Client: The target is the vesicle-fusing ATPase from Arabidopsis, possibly just one domain of it: MAGARSKADVTSPLRYDERLRILEAATEKMRKEGALDSNLNLGVIASRTVNYDRPELELLVRLAQGNALSTQLLRKRGDPTTEGLKLTIGDFTSAMVDVKPASENESSSSSP
The starting binder is a nanobody, numbered straight along its chain like the target: QVQLQESGGGLVQPGGSLRLSCAASGRTSSFSVLGWFRQAPGKGREFVASIRRIGSRTDYTDSVKGRFTISRDNAKNTMYLQMNNLKPEDTATYYCARIDYGVGGSLSDILTHWGQGTQVTVSS

This is the structural model for those sequences.
Amino acid sequence: MAGARSKADVTSPLRYDERLRILEAATEKMRKEGALDSNLNLGVIASRTVNYDRPELELLVRLAQGNALSTQLLRKRGDPTTEGLKLTIGDFTSAMVDVKPASENESSSSSP
Amino acid sequence: QVQLQESGGGLVQPGGSLRLSCAASGRTSSFSVLGWFRQAPGKGREFVASIRRIGSRTDYTDSVKGRFTISRDNAKNTMYLQMNNLKPEDTATYYCARIDYGVGGSLSDILTHWGQGTQVTVSS
């Protein structure tokens, strides 16, 4: 058994549609602001995040946002800005390296 | 709401060292990526370095690589910037800021609000 957890940890895993809804809610303002890459399909991210709970999905989004902005800040000399920022599937894939579900004893097909 | 407070600036001679701190308070679980920025007099603000609350990845702008080291102490919710071999061109007000803004946040809330910063002056 993985590490000792309180009795609150016995919740059912989130289904695909629940994970997708969380990802959509977490990125909704970026979508409205035109900051989601046209090739970013959140359904793909949802399919790749089996066994993630809500806090893990929200952390994933925050890290992906940071990856996108850090990449832009490194590329563009001068003024820090969110202008032209696009959140990409690559930003999520990079974030998945650092965010693993609590059940990470499972072999996952994810790779960098 | 997360509040960030910079400290550790000062006056040093070229070649000297300083360590800056960025203390986070409030809802510290609401951020995952922080960065250091700086603004010299009469110039725009520029990115210096960033760190995540988890993992080992750090990013540095080219002009500080090899001289500056970003680090964190998650138990204290504090990020640090160790600055070695300081040069007059490093003279600036240094700021820390979130590089993410959490679930449901707006891009208009990022990089638009800055604290007072901490002054670093490297005398020539």
């Amino acid at each position: 058994m993985a590490g000792a957890r309180s009795k609150a940890d016995v919740t059912s895993p989130l289904r695909y549609d629940e994970r997708l809804r969380i990802l959509e809610a977490a990125t909704e303002k970026m979508r409205k602001e035109g900051a989601l890459d046209s090739n970013l399909n959140l359904g793909v991210i949802a399919s790749r995040t089996v066994n993630y709970d809500r806090p893990e999905l929200e952390l994933l989004v925050r890290l992906a946002q940071g990856n996108a902005l850090s990449t832009q800040l490194l590329r563009k000399r001068g003024d820090p800005t969110t202008e032209g920022l696009k959140l990409t599937i690559g930003d999520f894939t990079s974030a998945m390296v650092d965010v693993k579900p609590a059940s990470e004893n499972e072999s996952s097909s994810s790779s960098p | 709401q997360v509040q960030l407070q910079e400290s550790g600036g000062g006056l040093v001679q070229p070649g000297g060292s300083l360590r800056l701190s960025c203390a986070a308070s409030g809802r510290t679980s609401s951020f995952s990526v922080l960065g250091w920025f700086r603004q010299a007099p009469g110039k725009g603000r520029e990115f210096v370095a960033s760190i995540r609350r988890i993992g080992s990845r750090t990013d540095y702008t080219d002009s500080v690589k090899g001289r500056f080291t970003i680090s964190r102490d998650n138990a204290k919710n504090t990020m640090y910037l160790q600055m070695n071999n300081l040069k007059p061109e490093d003279t600036a007000t240094y700021y820390c800021a979130r590089i993410d803004y959490g679930v449901g946040g707006s891009l208009s809330d990022i990089l638009t609000h800055w604290g007072q910063g901490t002054q670093v002056t490297v005398s020539s």

Consultant: Every structure here, and every effect on binding, is computed by a model that predicts structures and scores their interfaces; nothing is measured.

Client: Round one is Ser32Asp, in the binder's CDR1. In the template, Ser32 hydrogen-bonds to the target's Arg62 and packs against its Leu63. Could Ser32Asp cost the binder some of its grip on the target?

Consultant: No, the predicted grip stays about as before, and the template is unchanged. Asp32 trades the hydrogen bond for a salt bridge with Arg62, a natural match of opposite charges, but its packing on Leu63 is gone. A likely reading is that gain and loss roughly cancel.

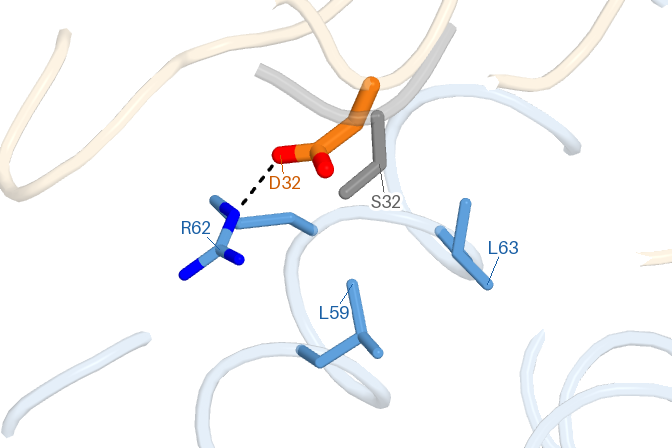
Ser32Asp in close-up, old side chain gray and new one orange, with the target's Leu59, Arg62 and Leu63 in blue. The close-ups each come from a single predicted structure, whose polar contacts are dashed; the discussion ignores those that don't recur across predictions.

Client: Next is Ile54Leu in CDR2. Ile54 packs against the target's Leu59, Leu63 and Asp98. In a hypothetical where the template acquires Ile54Leu, which direction would binding move?

Consultant: Upward, most likely: the prediction is plainly better, so Leu54 joins the template. Leu54 itself keeps only Leu63, so its own contacts don't account for the gain. The whole pose shifts, however. The binder's Phe31 now packs on Arg62 and its Val33 on Leu69, while Ser32 loses its hydrogen bond to Arg62. The benefit may come from this resettling, since the two side chains are equally greasy and differ only in shape.

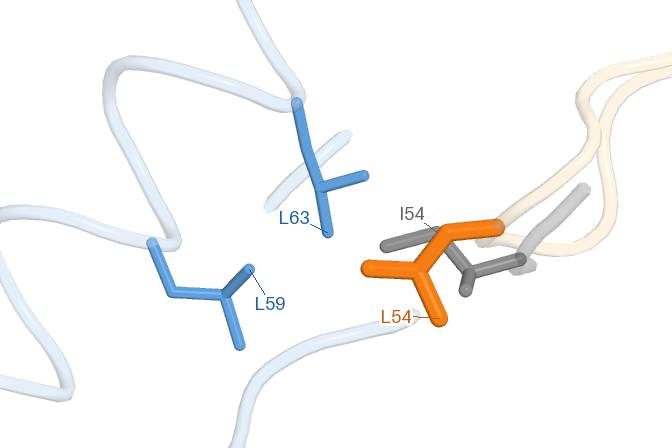
Ile54Leu, with the old binder laid onto the new pose, near the target's Leu59 and Leu63.

Client: With Leu54 in place, round three is Asp59Ser, also in CDR2. Asp59 sits only loosely near the target's Ser70 and Leu74. Would the Asp59Ser variant bind the target better or worse than the template?

Consultant: Far worse than the reference, by prediction, so Asp59 stays. Ser59 is left with a loose approach to Leu74. The larger change is elsewhere: the pose shifts again, and Phe31 and Val33 lose their packing on Arg62 and Leu69. A new salt bridge between the binder's Arg52 and the target's Asp98 doesn't make up for it. The direct contacts at position 59 are too slight to explain so large a drop.

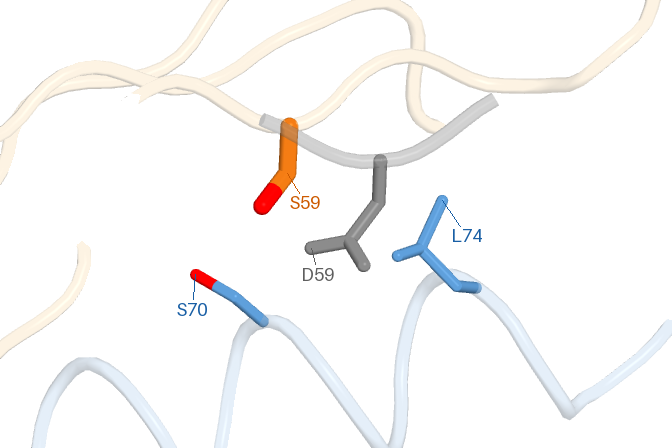
Asp59Ser in close-up, with the target's Ser70 and Leu74.

Client: Round four is Arg57Ser in CDR2. Arg57 is busy: its side chain hydrogen-bonds to the backbone of the target's Asn67 and to Thr71, and it packs on Asn67, Ser70 and Thr71. What is the expected binding outcome of Arg57Ser?

Consultant: Probably much diminished binding, and Arg57 is kept. Ser57 makes a single hydrogen bond, to Asp98, and every contact Arg57 had is lost as the pose shifts. The likely reason is reach: serine is polar too, but far too short to cover the stretch from Asn67 to Thr71.

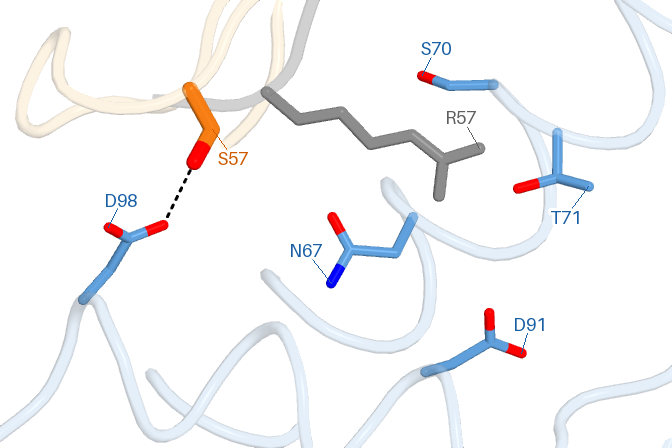
Arg57Ser in close-up, with the target's Asn67, Ser70, Thr71, Asp91 and Asp98.

Client: Round five goes to CDR1 with Phe31Trp. Phe31 packs on the target's Arg62. Does Phe31Trp make this binder a better binder?

Consultant: No, a worse one, according to the prediction; the template keeps Phe31. Trp31 comes near Arg62 but no longer packs firmly on it. Next door, Val33 moves from Leu69 to Gly66, and the framework residue Phe47 loses a backbone-to-backbone hydrogen bond with the target's Arg77. Both side chains are aromatic, so the bulk of tryptophan is the likelier problem.

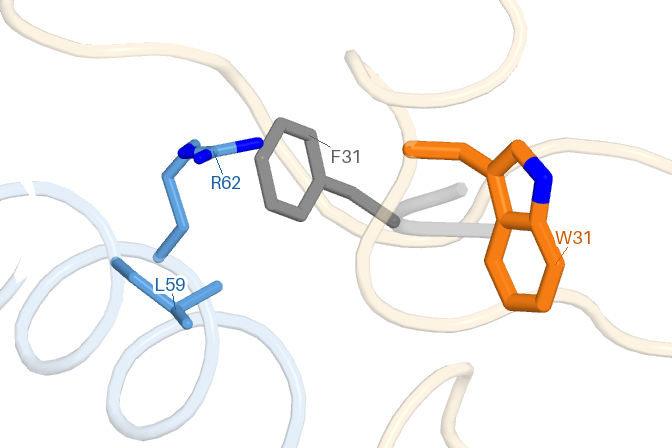
Phe31Trp in close-up, with the target's Leu59 and Arg62.

Client: Val33Met is next, again in CDR1. Val33 packs on the target's Leu69 and Leu73. Could Val33Met cost the binder some of its grip on the target?

Consultant: Yes, the predicted grip loosens, and Val33 stays. Met33 packs on Gly66 instead of the two leucines. Phe31 also lets go of Arg62, and Phe47 loses its backbone hydrogen bond with Arg77. Methionine is hydrophobic as well, so the trouble is probably its length: the compact valine seems to suit the spot beside Leu69 and Leu73 better.

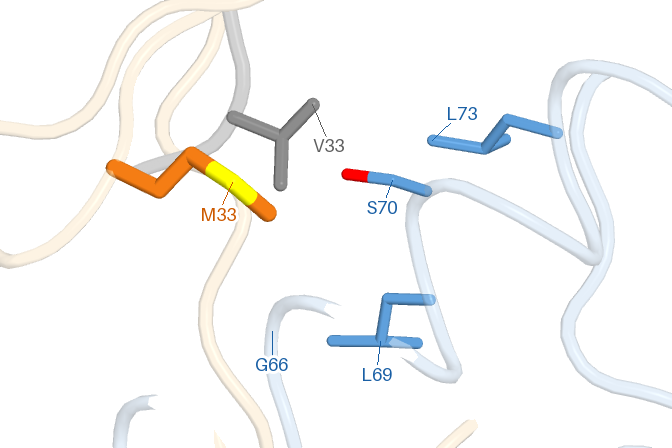
Val33Met in close-up, with the target's Gly66, Leu69, Ser70 and Leu73.

Client: Now Arg52Asn in CDR2. The side chain of Arg52 hydrogen-bonds to the backbone of the target's Leu63 and to Asn67, and packs on Leu63 and Gly66. In a hypothetical where the template acquires Arg52Asn, which direction would binding move?

Consultant: Downward, most likely, so Arg52 remains. Asn52 only skims Leu63 and Asp98. Leu54 gains packing on Asp98 and Arg57 a hydrogen bond to Asn67, yet the prediction still falls. Asparagine is probably too short to reach Arg52's partners, and too polar to offer much packing in exchange.

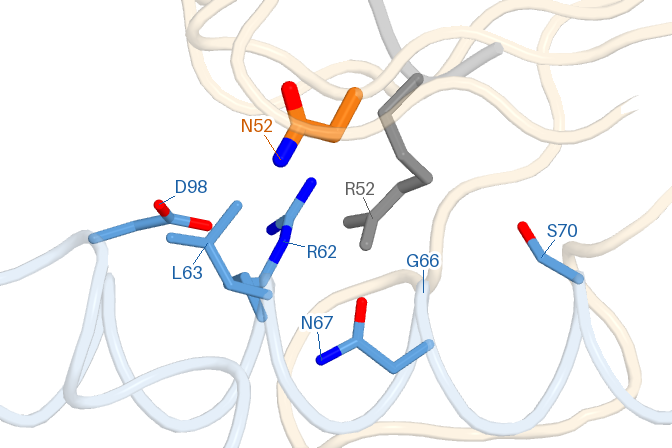
Arg52Asn in close-up, with the target's Arg62, Leu63, Gly66, Asn67, Ser70 and Asp98.

Client: Round eight is Ser56Gly, still in CDR2. Ser56 holds the target's Asp98 twice, with one hydrogen bond from its backbone and another from its side chain. Would the Ser56Gly variant bind the target better or worse than the template?

Consultant: Far worse than the reference, in the model's estimate, and Ser56 is kept. Gly56 has no lasting contact with the target: the backbone bond disappears along with the side chain's. Arg52 forms a salt bridge with Asp98, but that doesn't rescue the prediction. Glycine has no hydroxyl to offer and makes the loop more flexible, which may be why both bonds go.

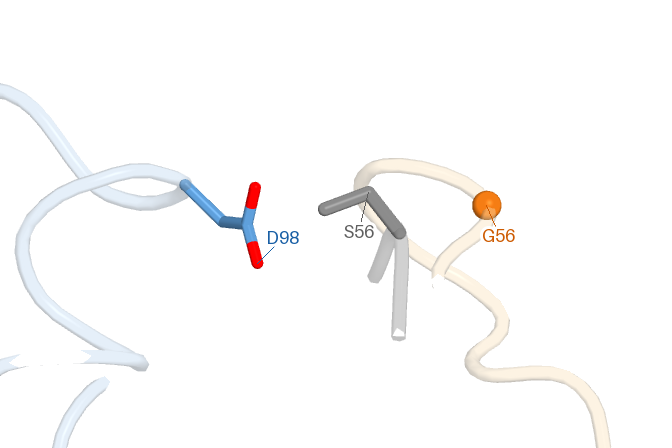
Ser56Gly in close-up, with the target's Asp98.

Client: Back to position 52, this time with Arg52Leu. The template still has Arg52, with its hydrogen bonds to the backbone of Leu63 and to Asn67, and its packing on Leu63 and Gly66. What is the expected binding outcome of Arg52Leu?

Consultant: Probably improved binding, by a plain margin, so Leu52 enters the template beside Leu54. Leu52 gives up both hydrogen bonds and packs only on Gly66, while the framework residue Trp114 gains packing on the target's Asp79. One inference is that a greasy side chain suits this spot well enough to outweigh the lost polar contacts. Asparagine offers neither arginine's reach nor leucine's hydrophobic surface.

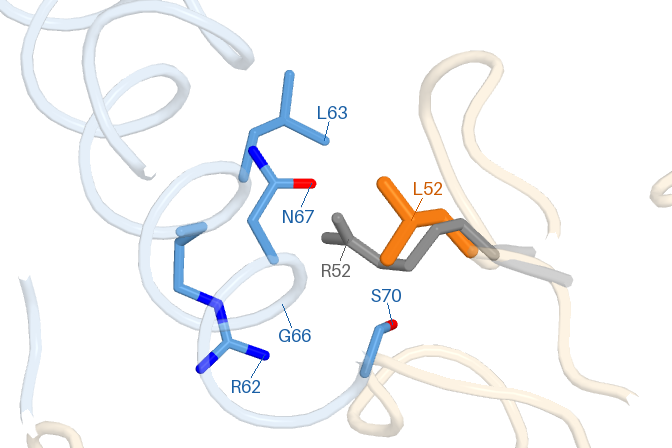
Arg52Leu in close-up, with the target's Arg62, Leu63, Gly66, Asn67 and Ser70.

Client: Round ten is Ser29Phe, in CDR1, where Ser29 has no steady contact with the target. Does Ser29Phe make this binder a better binder?

Consultant: No, it's no different in the prediction, and the template stays as it is. Phe29 finds no steady contact either. A large aromatic ring can't help much if it has nothing on the target to lie against.

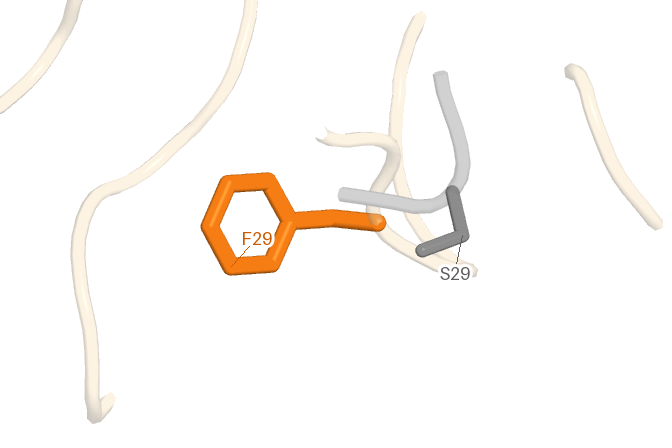
Ser29Phe in close-up, with no target residue close enough to be drawn.

Client: On to CDR3 and Tyr101Ser. The side chain of Tyr101 hydrogen-bonds to the backbone of the target's Gln65, and its ring packs on Gln65 and Leu69. Could Tyr101Ser cost the binder some of its grip on the target?

Consultant: Yes, the predicted grip loosens by a large margin, and Tyr101 stays. Ser101 still hydrogen-bonds to Gln65, through both backbone and side chain, but the packing is gone. The pose shifts as well, and the framework residue Arg45 loses its salt bridge with Asp79. Since hydrogen bonds to Gln65 remain, the missing aromatic surface is the likelier cause.

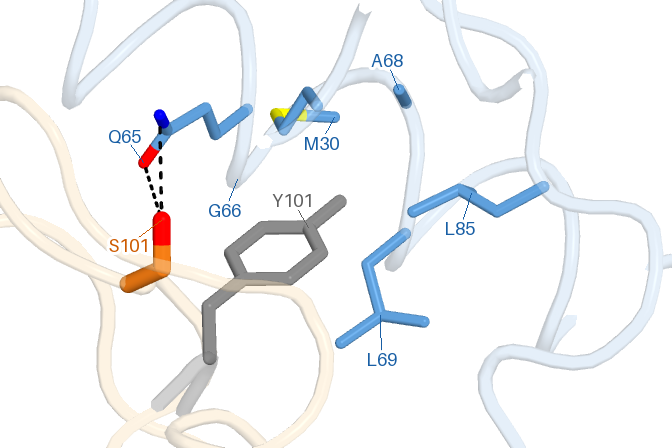
Tyr101Ser in close-up, with the target's Met30, Gln65, Gly66, Ala68, Leu69 and Leu85.

Client: Round twelve is Ile99Pro, also in CDR3. Ile99 packs on the target's Leu69 and Pro80. In a hypothetical where the template acquires Ile99Pro, which direction would binding move?

Consultant: Downward, most likely, and a long way, so Ile99 is retained. Pro99 keeps Leu69 but loses Pro80. Further along the chain, Ile110 drops its packing on Thr82, Thr112 on Pro80 and Trp114 on Asp79. Proline stiffens the backbone, which may force the loop away from the shape it needs.

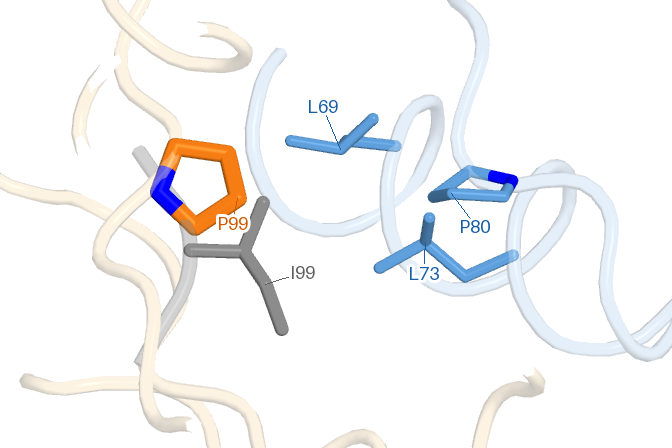
Ile99Pro in close-up, with the target's Leu69, Leu73 and Pro80.

Client: Position 52 again, now Leu52Gly. Leu52 packs on the target's Gly66. Would the Leu52Gly variant bind the target better or worse than the template?

Consultant: Worse than the reference, as predicted, so Leu52 stays. Gly52 merely grazes Asp98, and the pose shifts: Val33 loses Leu69 and Arg45 loses its salt bridge with Asp79. With no side chain, glycine can't supply the hydrophobic contact leucine makes, which fits the idea that position 52 needs a side chain able to pack.

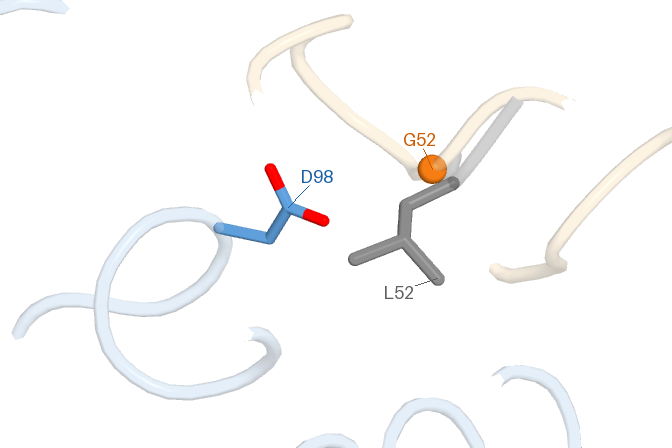
Leu52Gly, with the old binder laid onto the new pose, near the target's Asp98.

Client: Round fourteen is Asp109Ile in CDR3, where Asp109 has no steady contact with the target. What is the expected binding outcome of Asp109Ile?

Consultant: Probably improved binding, again plainly, and Ile109 joins the template. Yet Ile109 doesn't touch the target steadily either, so any effect must be indirect. Nearby, the backbone of Ser106 gains a hydrogen bond to Gln65, and Leu107 packs on Gln65 while giving up Thr82. Swapping a charge for a greasy side chain may help the loop settle, but the contacts don't prove it.

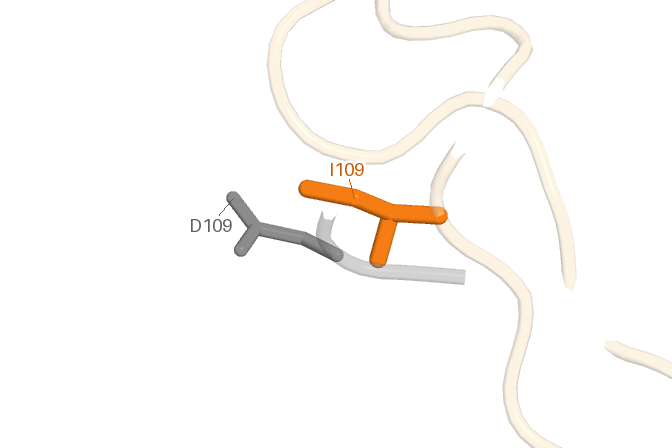
Asp109Ile in close-up, with no target residue close enough to be drawn.

Client: With Ile109 aboard, Tyr101 comes up again, as Tyr101Gly. Its side chain now hydrogen-bonds to the backbone of the target's Arg62, and it packs on Gln65, Gly66 and Leu69. Does Tyr101Gly make this binder a better binder?

Consultant: No, a worse one, the prediction says, and Tyr101 is kept. Gly101 has no steady contact at all, and Ser106 and Leu107 both lose their hold on Gln65. As with serine here, the simplest inference is that the ring's broad surface is missed.

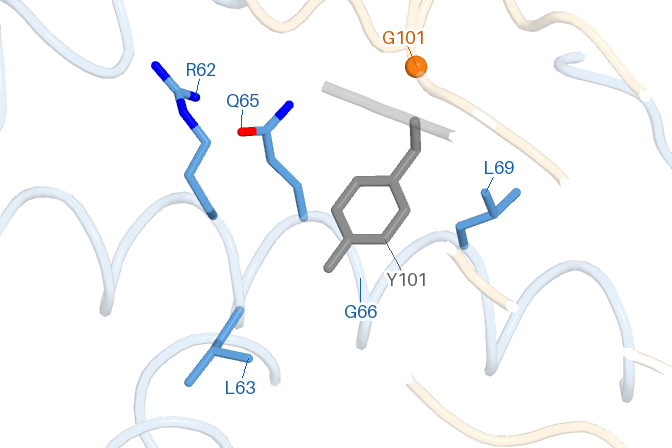
Tyr101Gly in close-up, with the target's Arg62, Leu63, Gln65, Gly66 and Leu69.

Client: The neighbour is next: Gly102Leu, in CDR3. Gly102 lies loosely near the target's Arg62 and Gln65. Could Gly102Leu cost the binder some of its grip on the target?

Consultant: Yes, the predicted grip loosens, and Gly102 remains. Leu102 makes no steady contact with the target, and two backbone hydrogen bonds vanish, from Ser106 to Gln65 and from Leu107 to Glu33. The added bulk probably disturbs the loop without finding a surface of its own.

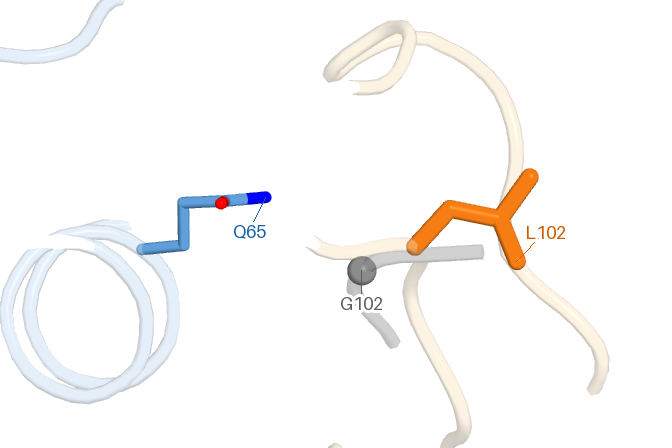
Gly102Leu in close-up, with the target's Gln65.

Client: Round seventeen returns to CDR2 with Asp59Tyr. Asp59 is still only loosely near the target's Ser70 and Leu74. In a hypothetical where the template acquires Asp59Tyr, which direction would binding move?

Consultant: Probably nowhere; the prediction stays flat, and Asp59 is kept. Tyr59 packs on Ser70, but Arg57 gives up Asn67 for a hydrogen bond to the target's Ser94, and Val33 loses Leu73. New packing is probably offset by those losses. The result also suggests that a negative charge isn't essential here, though serine fares badly in an earlier template.

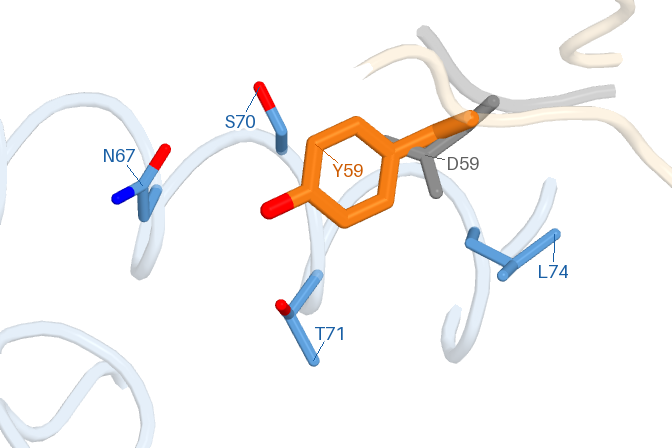
Asp59Tyr in close-up, with the target's Asn67, Ser70, Thr71 and Leu74.

Client: Then Ser106Gly in CDR3. Ser106 packs on the target's Lys29, hydrogen-bonds to Glu33, and reaches Gln65 with a backbone hydrogen bond. Would the Ser106Gly variant bind the target better or worse than the template?

Consultant: Neither; the prediction is about the same, and the template doesn't change. Gly106 keeps only loose proximity to Lys29, Met30, Glu33 and Gln65. Ser108 picks up packing on Glu33, which may compensate in part. Ser106's contacts look fuller than their predicted worth.

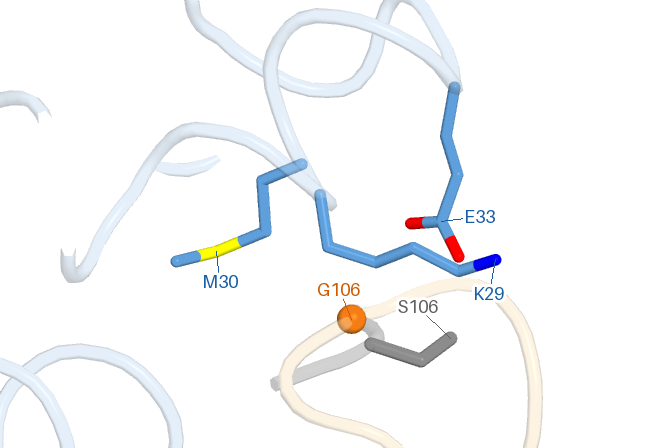
Ser106Gly in close-up, with the target's Lys29, Met30 and Glu33.

Client: The last round is Ser50Arg in CDR2. Ser50 lies loosely near the target's Leu73. What is the expected binding outcome of Ser50Arg?

Consultant: Probably much diminished binding, so Ser50 stays. Arg50 does pack on Ser70, but Val33 loses Leu73 and Ser106 loses its backbone hydrogen bond to Gln65. A long, charged side chain is likely a poor fit for a spot that holds a small serine beside a leucine.

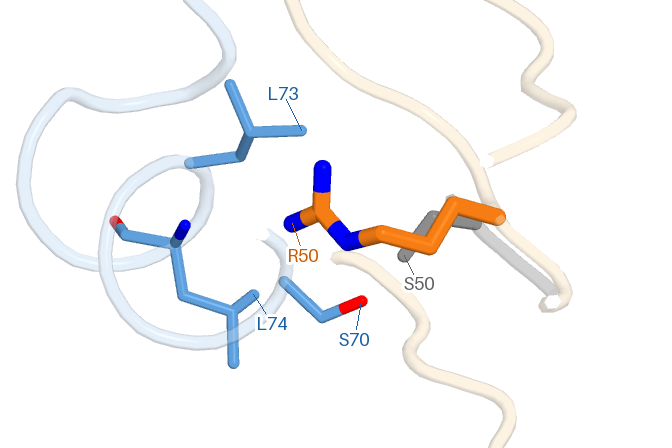
Ser50Arg in close-up, with the target's Ser70, Leu73 and Leu74.

Client: So which design comes out on top?

Consultant: The template after round fourteen, carrying Ile54Leu, Arg52Leu and Asp109Ile. It is predicted to bind far better than the starting nanobody, with a confidently modelled interface: QVQLQESGGGLVQPGGSLRLSCAASGRTSSFSVLGWFRQAPGKGREFVASILRLGSRTDYTDSVKGRFTISRDNAKNTMYLQMNNLKPEDTATYYCARIDYGVGGSLSIILTHWGQGTQVTVSS

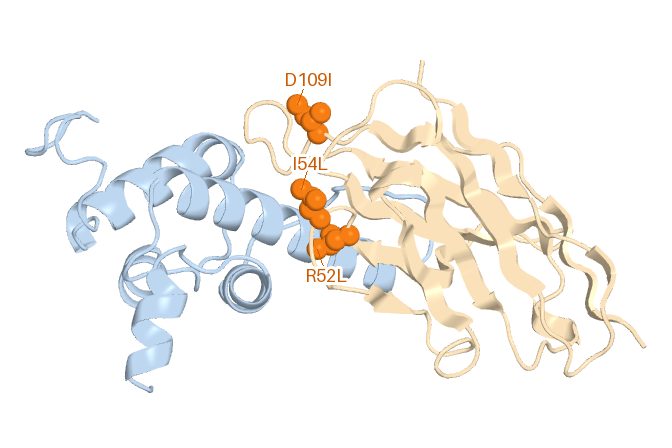
The whole final complex, target pale blue and binder pale orange, with the side chains that differ from the start as orange spheres.

Client: What, then, does this target want from a binder?

Consultant: The predictions favor a largely greasy surface against the target's Leu59 to Leu74 stretch, pinned by a few well-placed polar contacts. In CDR1, they favor phenylalanine at 31, against Arg62, and compact valine at 33, against Leu69 and Leu73; the larger tryptophan and methionine do worse. In CDR2, position 52 favors leucine over arginine, and asparagine or glycine fails to replace whichever is there. Leucine also beats isoleucine at 54, perhaps through the pose more than through its own contacts.

Two polar residues in CDR2 look worth keeping: Arg57, which spans Asn67 to Thr71, and Ser56, which holds Asp98. In CDR3, Tyr101 needs its aromatic surface, since neither serine nor glycine replaces it, and Ile99 should not become proline.

Client: And what should a designer avoid?

Consultant: Bulk at Ser50 or Gly102, judging by the one larger residue tried at each. Position 59 calls for care: serine is predicted to hurt badly and tyrosine to change little, and the contacts don't say why. Positions 29, 32 and 106 tolerate the single change tried at each. Isoleucine at 109 is favored without touching the target, a reminder that contacts alone don't tell the whole story. Leu107, Ile110 and the framework residues Arg45 and Phe47 also make substantial modelled contacts, but no substitution tests them, so their importance remains an assumption.